# Designing a nanobody against an acyl carrier protein

The target was an acyl carrier protein from Azohydromonas lata. The site was a mostly helical surface with an adjoining loop, where hydrophobic side chains lay among polar and acidic ones.

Target sequence: MSSAGMQSCGHNEDGVEAGVEEIFREVLMAPALTLEPQMVTGDHERWDSMANVEILLACEARWGIEFRFAEIDAIRSVGDLVRAIRMARSRR

Starting nanobody (VHH): QVQLQESGGGSVQPGGSLTLSCAASGYTENIVVMGWFRQAPGKENEGVAAIVPLFGVTTYADSVKGRFTISRDNAKDTVYLRMNSLKPEDTAIYYCASKETLNLFGDDYDYWGQGTQVTVSS

Computed backbone of the complex, before any changes:
Amino acid sequence: MSSAGMQSCGHNEDGVEAGVEEIFREVLMAPALTLEPQMVTGDHERWDSMANVEILLACEARWGIEFRFAEIDAIRSVGDLVRAIRMARSRR
Amino acid sequence: QVQLQESGGGSVQPGGSLTLSCAASGYTENIVVMGWFRQAPGKENEGVAAIVPLFGVTTYADSVKGRFTISRDNAKDTVYLRMNSLKPEDTAIYYCASKETLNLFGDDYDYWGQGTQVTVSS
């Protein structure tokens, strides 16, 4: 979650947060969506189980990563997804 | 390594039903997708059905929609293919497969069973 004091760097320099937001906007057909780290499945009407699969697939394609079952199982929120992407990138 | 063992194949008349089982063993904690494929004589493998057990998401080939159902036991290591309204063109060797990535649309499965024969004839 960004704060008012982060004007020089609004997100992590690796581009993951911005990329995830782009993926959510596309998959949920919500071009004006602004993601917050605490958001969970169901907070948007199109965000169901199939959307979760599409989002994860898009993340894998975007960053050239492969999520493991335990990582997928641990994702409860947008923040968890961002963390999982960073973990998977550091393995590969 | 994951090992997959199919069972439940056999011969039935057109319109009949069969249920196939696929039991996974070994390092099954990494399985993300399980699927069924089939190969009829002289044809290439074709995907029949797949499931992402964690999300309960399923997909089917158009040729089997409404007739076949993929499901899993509450135990995450076994999947089933319930086949209803069987036709002669469903005759094939059916293979269970699993993969450790989420790509539902690819044929790049990591592990394959040895297959079970399904024959539909009068």

Residues are numbered sequentially along each chain, without an antibody numbering scheme. Every structure and outcome here was computed, and none was measured. The starting nanobody, which could not be placed reliably on the target, served as the first running best, and each trial edited the running best of the moment.

## 1. L54H, V57S and F105Y

With L54H and V57S in CDR2 and F105Y in CDR3, the modelled interaction got stronger. A defined pose emerged, in which H54 lay against target I72 and D73 and hydrogen-bonded to the latter. S57 met target S49 and M50, bonding to the S49 backbone, while Y105 only grazed target M50 and E54. The new polar groups in CDR2 may have fixed the orientation, although no edit was isolated. All three were carried forward.

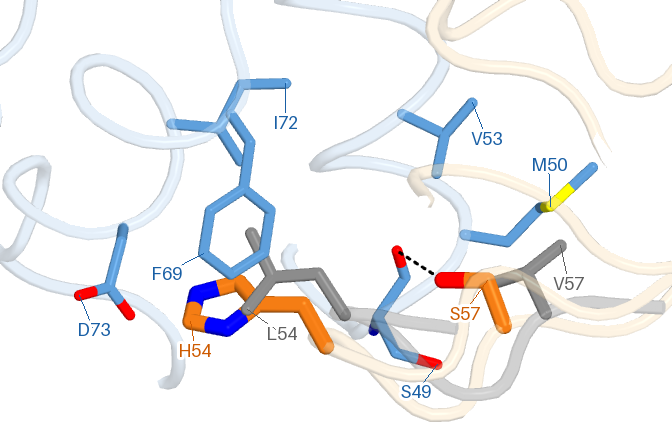
V57S and L54H near target S49, M50, I72 and D73, with old side chains gray, new ones orange and target residues blue. The close-ups each come from a single predicted structure, whose polar contacts are dashed; the description keeps to bonds found in a majority of the models.

## 2. T101V

The CDR3 edit T101V was predicted to impair binding severely. T101 had only brushed target E66, yet with valine the nanobody had no reliable pose. So light a contact did not explain the loss. Valine replaces a hydroxyl with a methyl, so that hydroxyl may have supported the loop's shape.

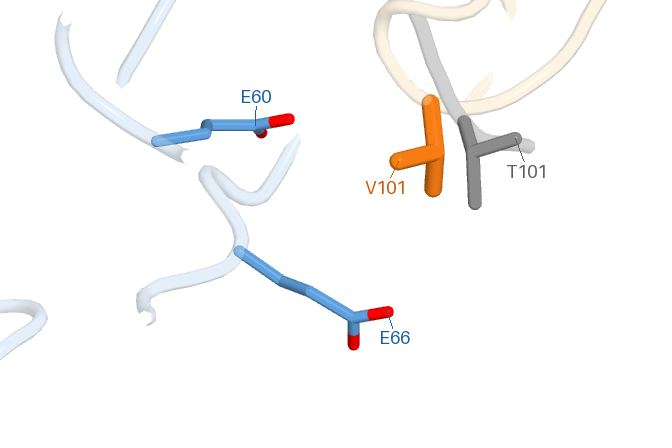
T101V beside target E60 and E66.

## 3. L104P

L104P, in CDR3, strengthened the modelled interaction and joined the running best. Leucine had rested on target M50 and V53, whereas proline kept only V53. Elsewhere, binder T59 gained contact with target M50, L102 with target I72, and N103 with target L57. Proline restricts the backbone and plausibly held CDR3 in a shape that seated its neighbours better.

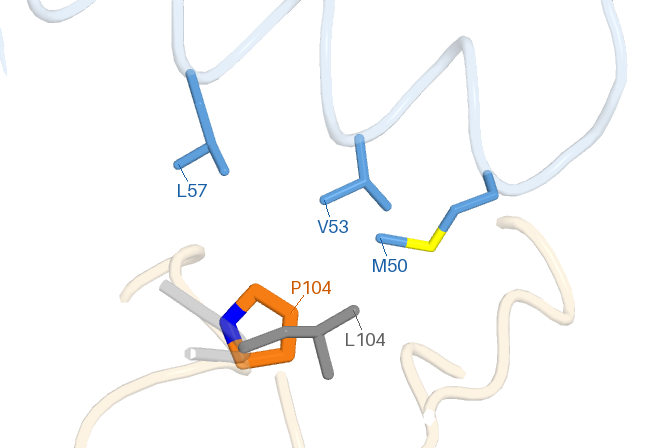
L104P with target M50, V53 and L57.

## 4. N30S, V32I and Y105F

Combining N30S and V32I in CDR1 with Y105F in CDR3 made the modelled interaction weaker. Position 30 lost a faint contact with target F69, while I32 covered target F69 and I72 as valine had. Y105 had by now settled against target M50 and L57 with a hydrogen bond to target E54, and phenylalanine retained only M50. The missing hydroxyl was a plausible cause, though it was not tested alone.

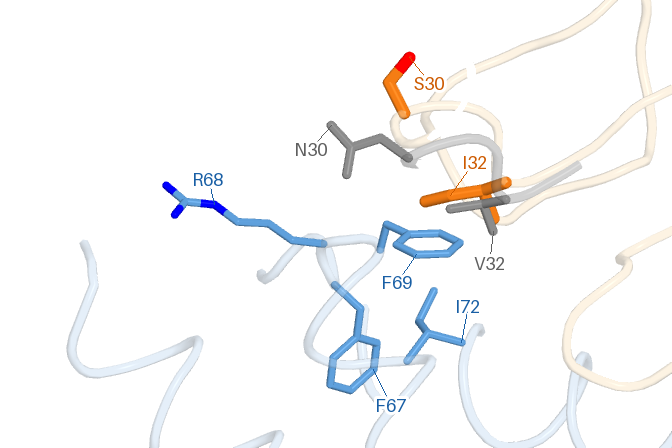
V32I and N30S near target F67, R68, F69 and I72.

## 5. F55L and P104D

F55L in CDR2 and P104D in CDR3 were predicted to impair binding greatly. F55 had nestled against target N52, L56 and I72, and P104 against target V53, but the variant could not be placed with confidence. Either shrinking the aromatic side chain or putting a charge beside a hydrophobic residue could have been responsible.

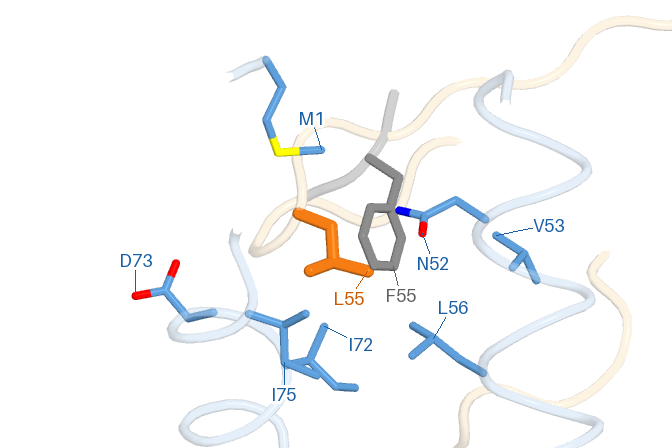
F55L among target N52, V53, L56 and I72.

## 6. I31P, S57L and L102F

After I31P, S57L and L102F, one in each CDR, the modelled interaction became much weaker. No dependable pose remained. I31 had skimmed target F69, S57 had bonded to the target S49 backbone, and L102 had lain against target L56, L57 and I72. A distorted CDR1, a lost hydroxyl and crowding by the larger ring were all possible causes.

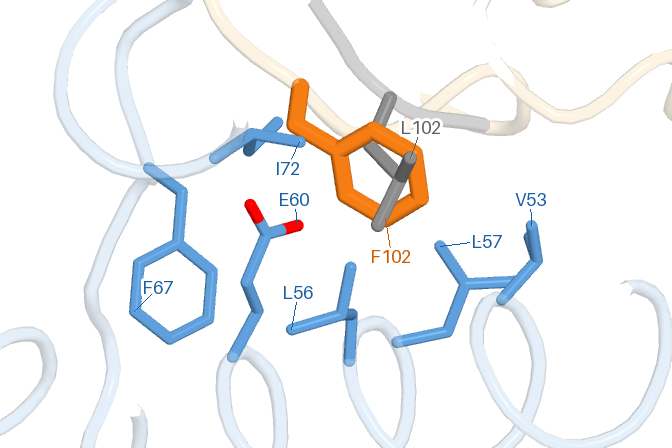
L102F with target L56, L57, E60 and I72.

## 7. S57T and T101N

Pairing S57T in CDR2 with T101N in CDR3 sharply weakened the modelled interaction. S57 had sat against target S49 and M50, and T101 against target E66, but afterwards the pose was uncertain. Both replacements can still form hydrogen bonds, which suggested that shape mattered as well as polarity for at least one of these positions.

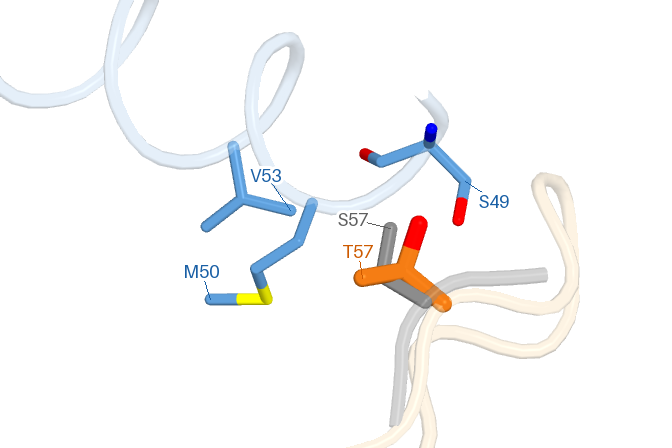
S57T laid onto the earlier design's pose, near target S49, M50 and V53.

## 8. V32P, F55Y and N103D

V32P in CDR1, F55Y in CDR2 and N103D in CDR3 brought a large predicted impairment of binding. The nanobody lost its defined placement. All three original residues had touched hydrophobic surface: V32 at target F69 and I72, F55 at target L56 and I72, and N103 at target L57. An added hydroxyl or charge may have suited that surface poorly, or proline may have bent CDR1.

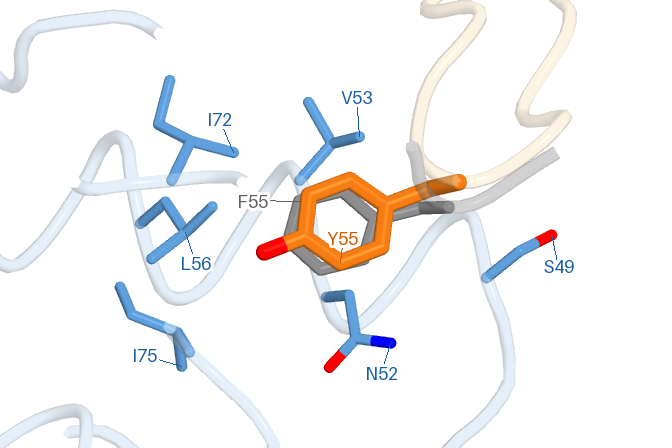
F55Y among target N52, V53, L56 and I72.

## 9. F55G and S57L

The CDR2 edits F55G and S57L left the modelled interaction far weaker, with no trustworthy pose. Glycine removed the ring that had met target N52, L56 and I72. Leucine put bulk where serine had bonded to the target S49 backbone. Either change could have unseated the loop.

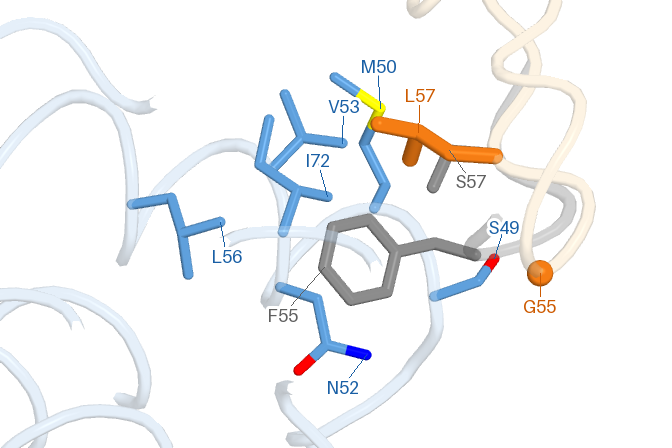
S57L and F55G laid onto the earlier design's pose, with target S49, M50, L56 and I72.

## 10. Y105I

On its own, Y105I in CDR3 was predicted to impair binding. Tyrosine had contacted target M50 and L57 and hydrogen-bonded to target E54, whereas isoleucine made no lasting contact. Binder S57 also lost its bond to target S49, and P104 left target V53. The shorter, branched side chain apparently could not replace tyrosine's reach and hydroxyl.

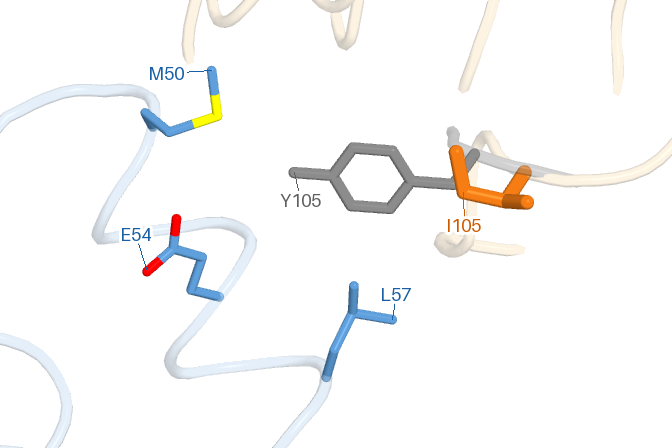
Y105I beside target M50, E54 and L57.

## 11. G56N and T59Y

With G56N and T59Y in CDR2, the modelled interaction stayed about the same, and neither edit was kept. Position 56 still grazed target S49, and position 59 still met target M50. Binder L102 gained target V53, but S57 lost its bond to target S49 and Y105 lost target M50. The larger side chains seemed to fit, with gains and losses roughly cancelling.

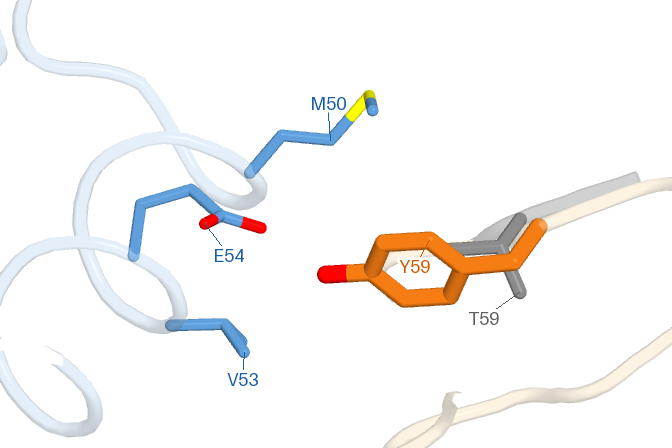
T59Y near target M50, V53 and E54.

## 12. V52L, F55W and N103F

V52L and F55W in CDR2, together with N103F in CDR3, made the modelled interaction much weaker. The nanobody adopted a different pose, in which position 52 kept only a light touch on target V53. Position 55 moved from target N52, L56 and I72 to target M50, V53 and L57. Position 103 went from target L57 to target N52, I72 and I75. The combined bulk probably did not fit the earlier arrangement.

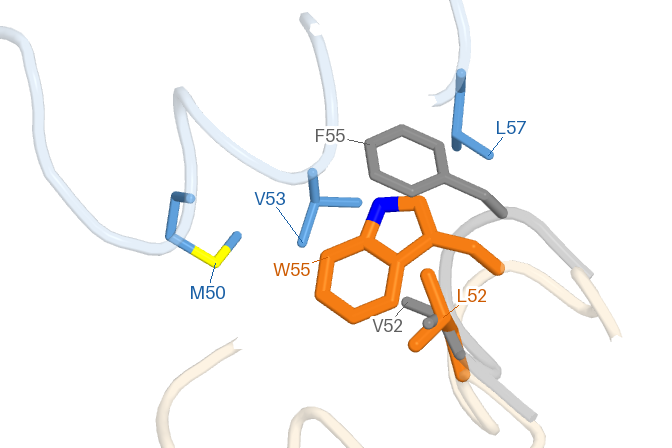
F55W and V52L near target M50, V53 and L57, with the old binder laid onto the new pose.

## 13. V32F, H54L and F55Y

V32F in CDR1 with H54L and F55Y in CDR2 was predicted to impair binding. The pose shifted, although F32 kept target F69 and I72. L54 touched target F69, I72 and D73 but lacked the hydrogen bonds that histidine had by then formed to target R76 and the I72 backbone. Y55 lost target N52, T59 lost target M50, and L102 lost target I72. The missing bonds may have contributed, as may the larger side chains.

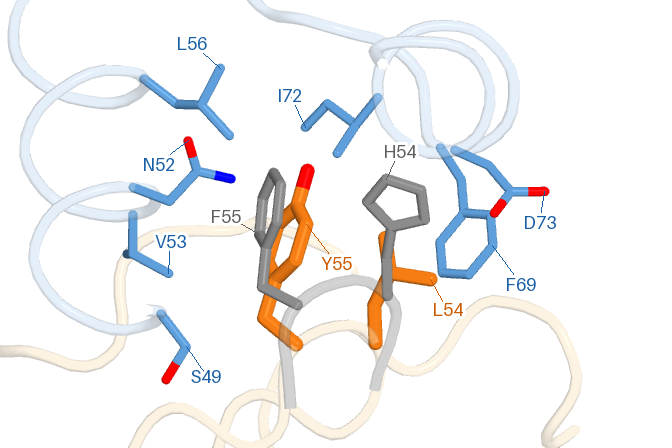
F55Y and H54L with target N52, L56, F69, I72 and D73.

## 14. F55H and T101N

When F55H in CDR2 accompanied T101N in CDR3, the modelled interaction got far weaker. No clear pose survived. Histidine offered a smaller, more polar ring where F55 had met target L56 and I72. However, T101N, beside target E66, had also featured in the large loss of trial 7, so the blame could not be assigned.

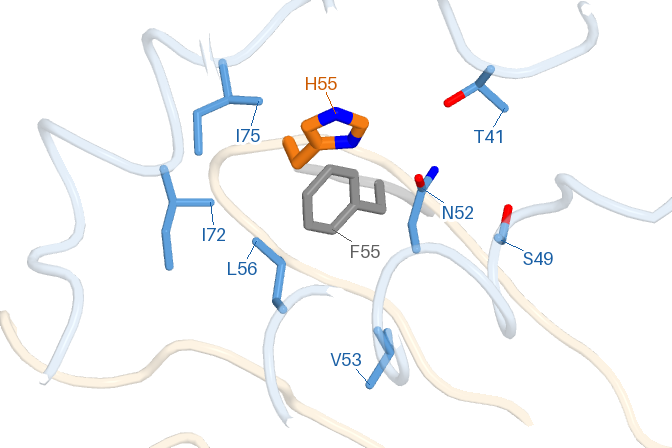
F55H among target N52, V53, L56 and I72.

## 15. V32I and P53T

V32I in CDR1 and P53T in CDR2 were predicted to improve binding, and both entered the running best. I32 retained target F69 and I72, and T53 lightly touched target F69 where proline had made no steady contact. Binder H54 now leaned on target F69 and bonded to its backbone instead of that of I72, while L102 gained target E60. Removing proline may have let CDR2 settle, but isoleucine's extra bulk could also have helped.

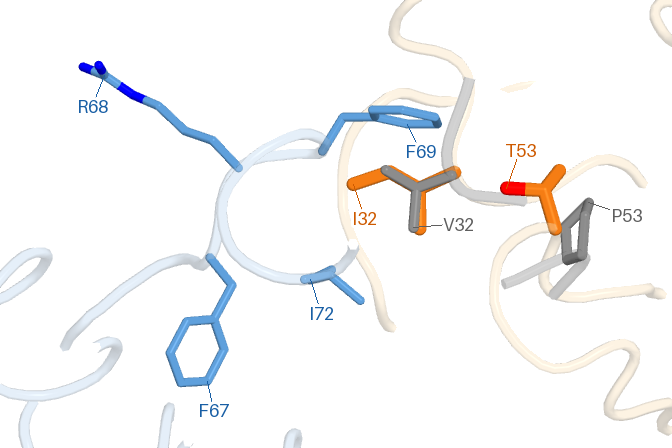
V32I and P53T near target F67, R68, F69 and I72.

## 16. T101V, L102E and N103D

The CDR3 edits T101V, L102E and N103D greatly weakened the modelled interaction and left the pose unresolved. L102 had contacted target L56, L57, E60 and I72, and N103 had met target L57. Negative charges probably suited this hydrophobic, acid-edged patch poorly. Still, T101V, near target E66, had caused a large loss alone in trial 2.

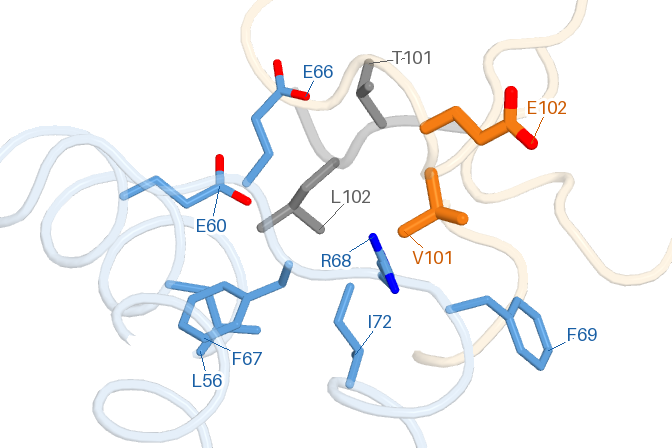
L102E and T101V laid onto the earlier design's pose, with target L56, E60, E66 and I72.

## 17. H54L

H54L alone, in CDR2, was predicted to impair binding severely. Histidine had lain against target F69, I72 and D73 and bonded to the F69 backbone, whereas leucine gave no reliable placement. This suggested that the position needed histidine's polar ring. The milder loss in trial 13 indicated that leucine's cost depended on the surrounding residues.

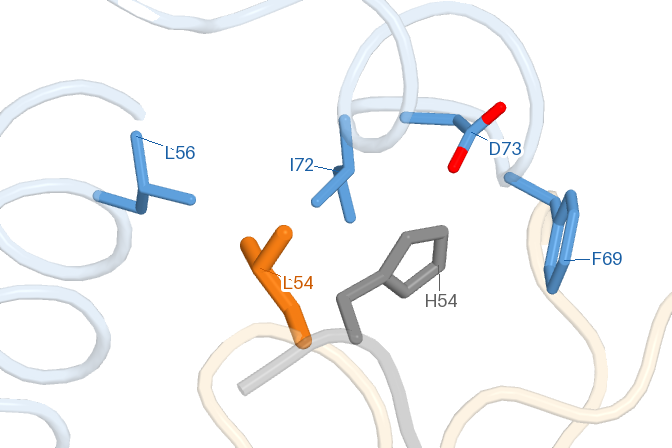
H54L laid onto the earlier design's pose, beside target F69, I72 and D73.

## 18. E29W

With E29W in CDR1, the modelled interaction became much weaker. E29 had only skimmed target F69, yet the variant had no settled pose. The contacts did not explain this, though a bulky ring in place of a charged side chain might have disturbed the loop.

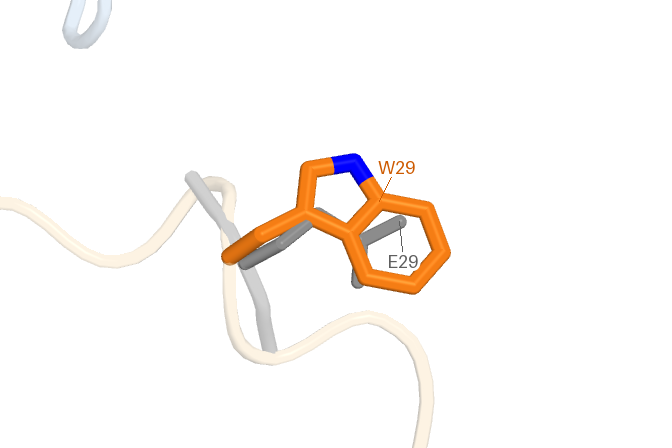
E29W, with no target residue close enough to be drawn.

## The overall best design

The best design came from trial 15 and carried V32I, P53T, L54H, V57S, L104P and F105Y. Its modelled interaction was far stronger than that of the start, and its interface was predicted with confidence.

Final sequence: QVQLQESGGGSVQPGGSLTLSCAASGYTENIIVMGWFRQAPGKENEGVAAIVTHFGSTTYADSVKGRFTISRDNAKDTVYLRMNSLKPEDTAIYYCASKETLNPYGDDYDYWGQGTQVTVSS

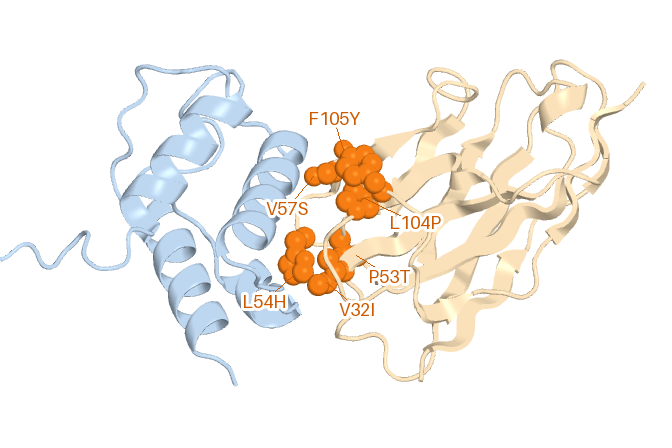
The whole final complex, with the target pale blue, the binder pale orange and side chains that differ from the start as orange spheres.

## What this target wants from a binder

The predictions favored closely fitting hydrophobic side chains at the centre of the site. F55 and L102 shared target L56 and I72, I32 covered target F69 and I72, and V52 and a rigid P104 met target V53. Around them, the predictions favored residues that combined close contact with a hydrogen bond: H54 to the target F69 backbone, a small S57 to the target S49 backbone, and Y105 to target E54. N103 and T59 completed the interface at target L57 and M50, respectively, and positions 56 and 59 accepted larger residues without predicted gain.

The clearest edits to avoid were those predicted to impair binding on their own: T101V, H54L, E29W and, less severely, Y105I. Each replaced a side chain bearing a polar group with a more hydrophobic one, and positions 29 and 101 mattered despite little contact. The predictions also disfavored every variant that replaced F55, enlarged S57 or put an acidic residue at positions 102 to 104, although those edits were only ever tried in combinations.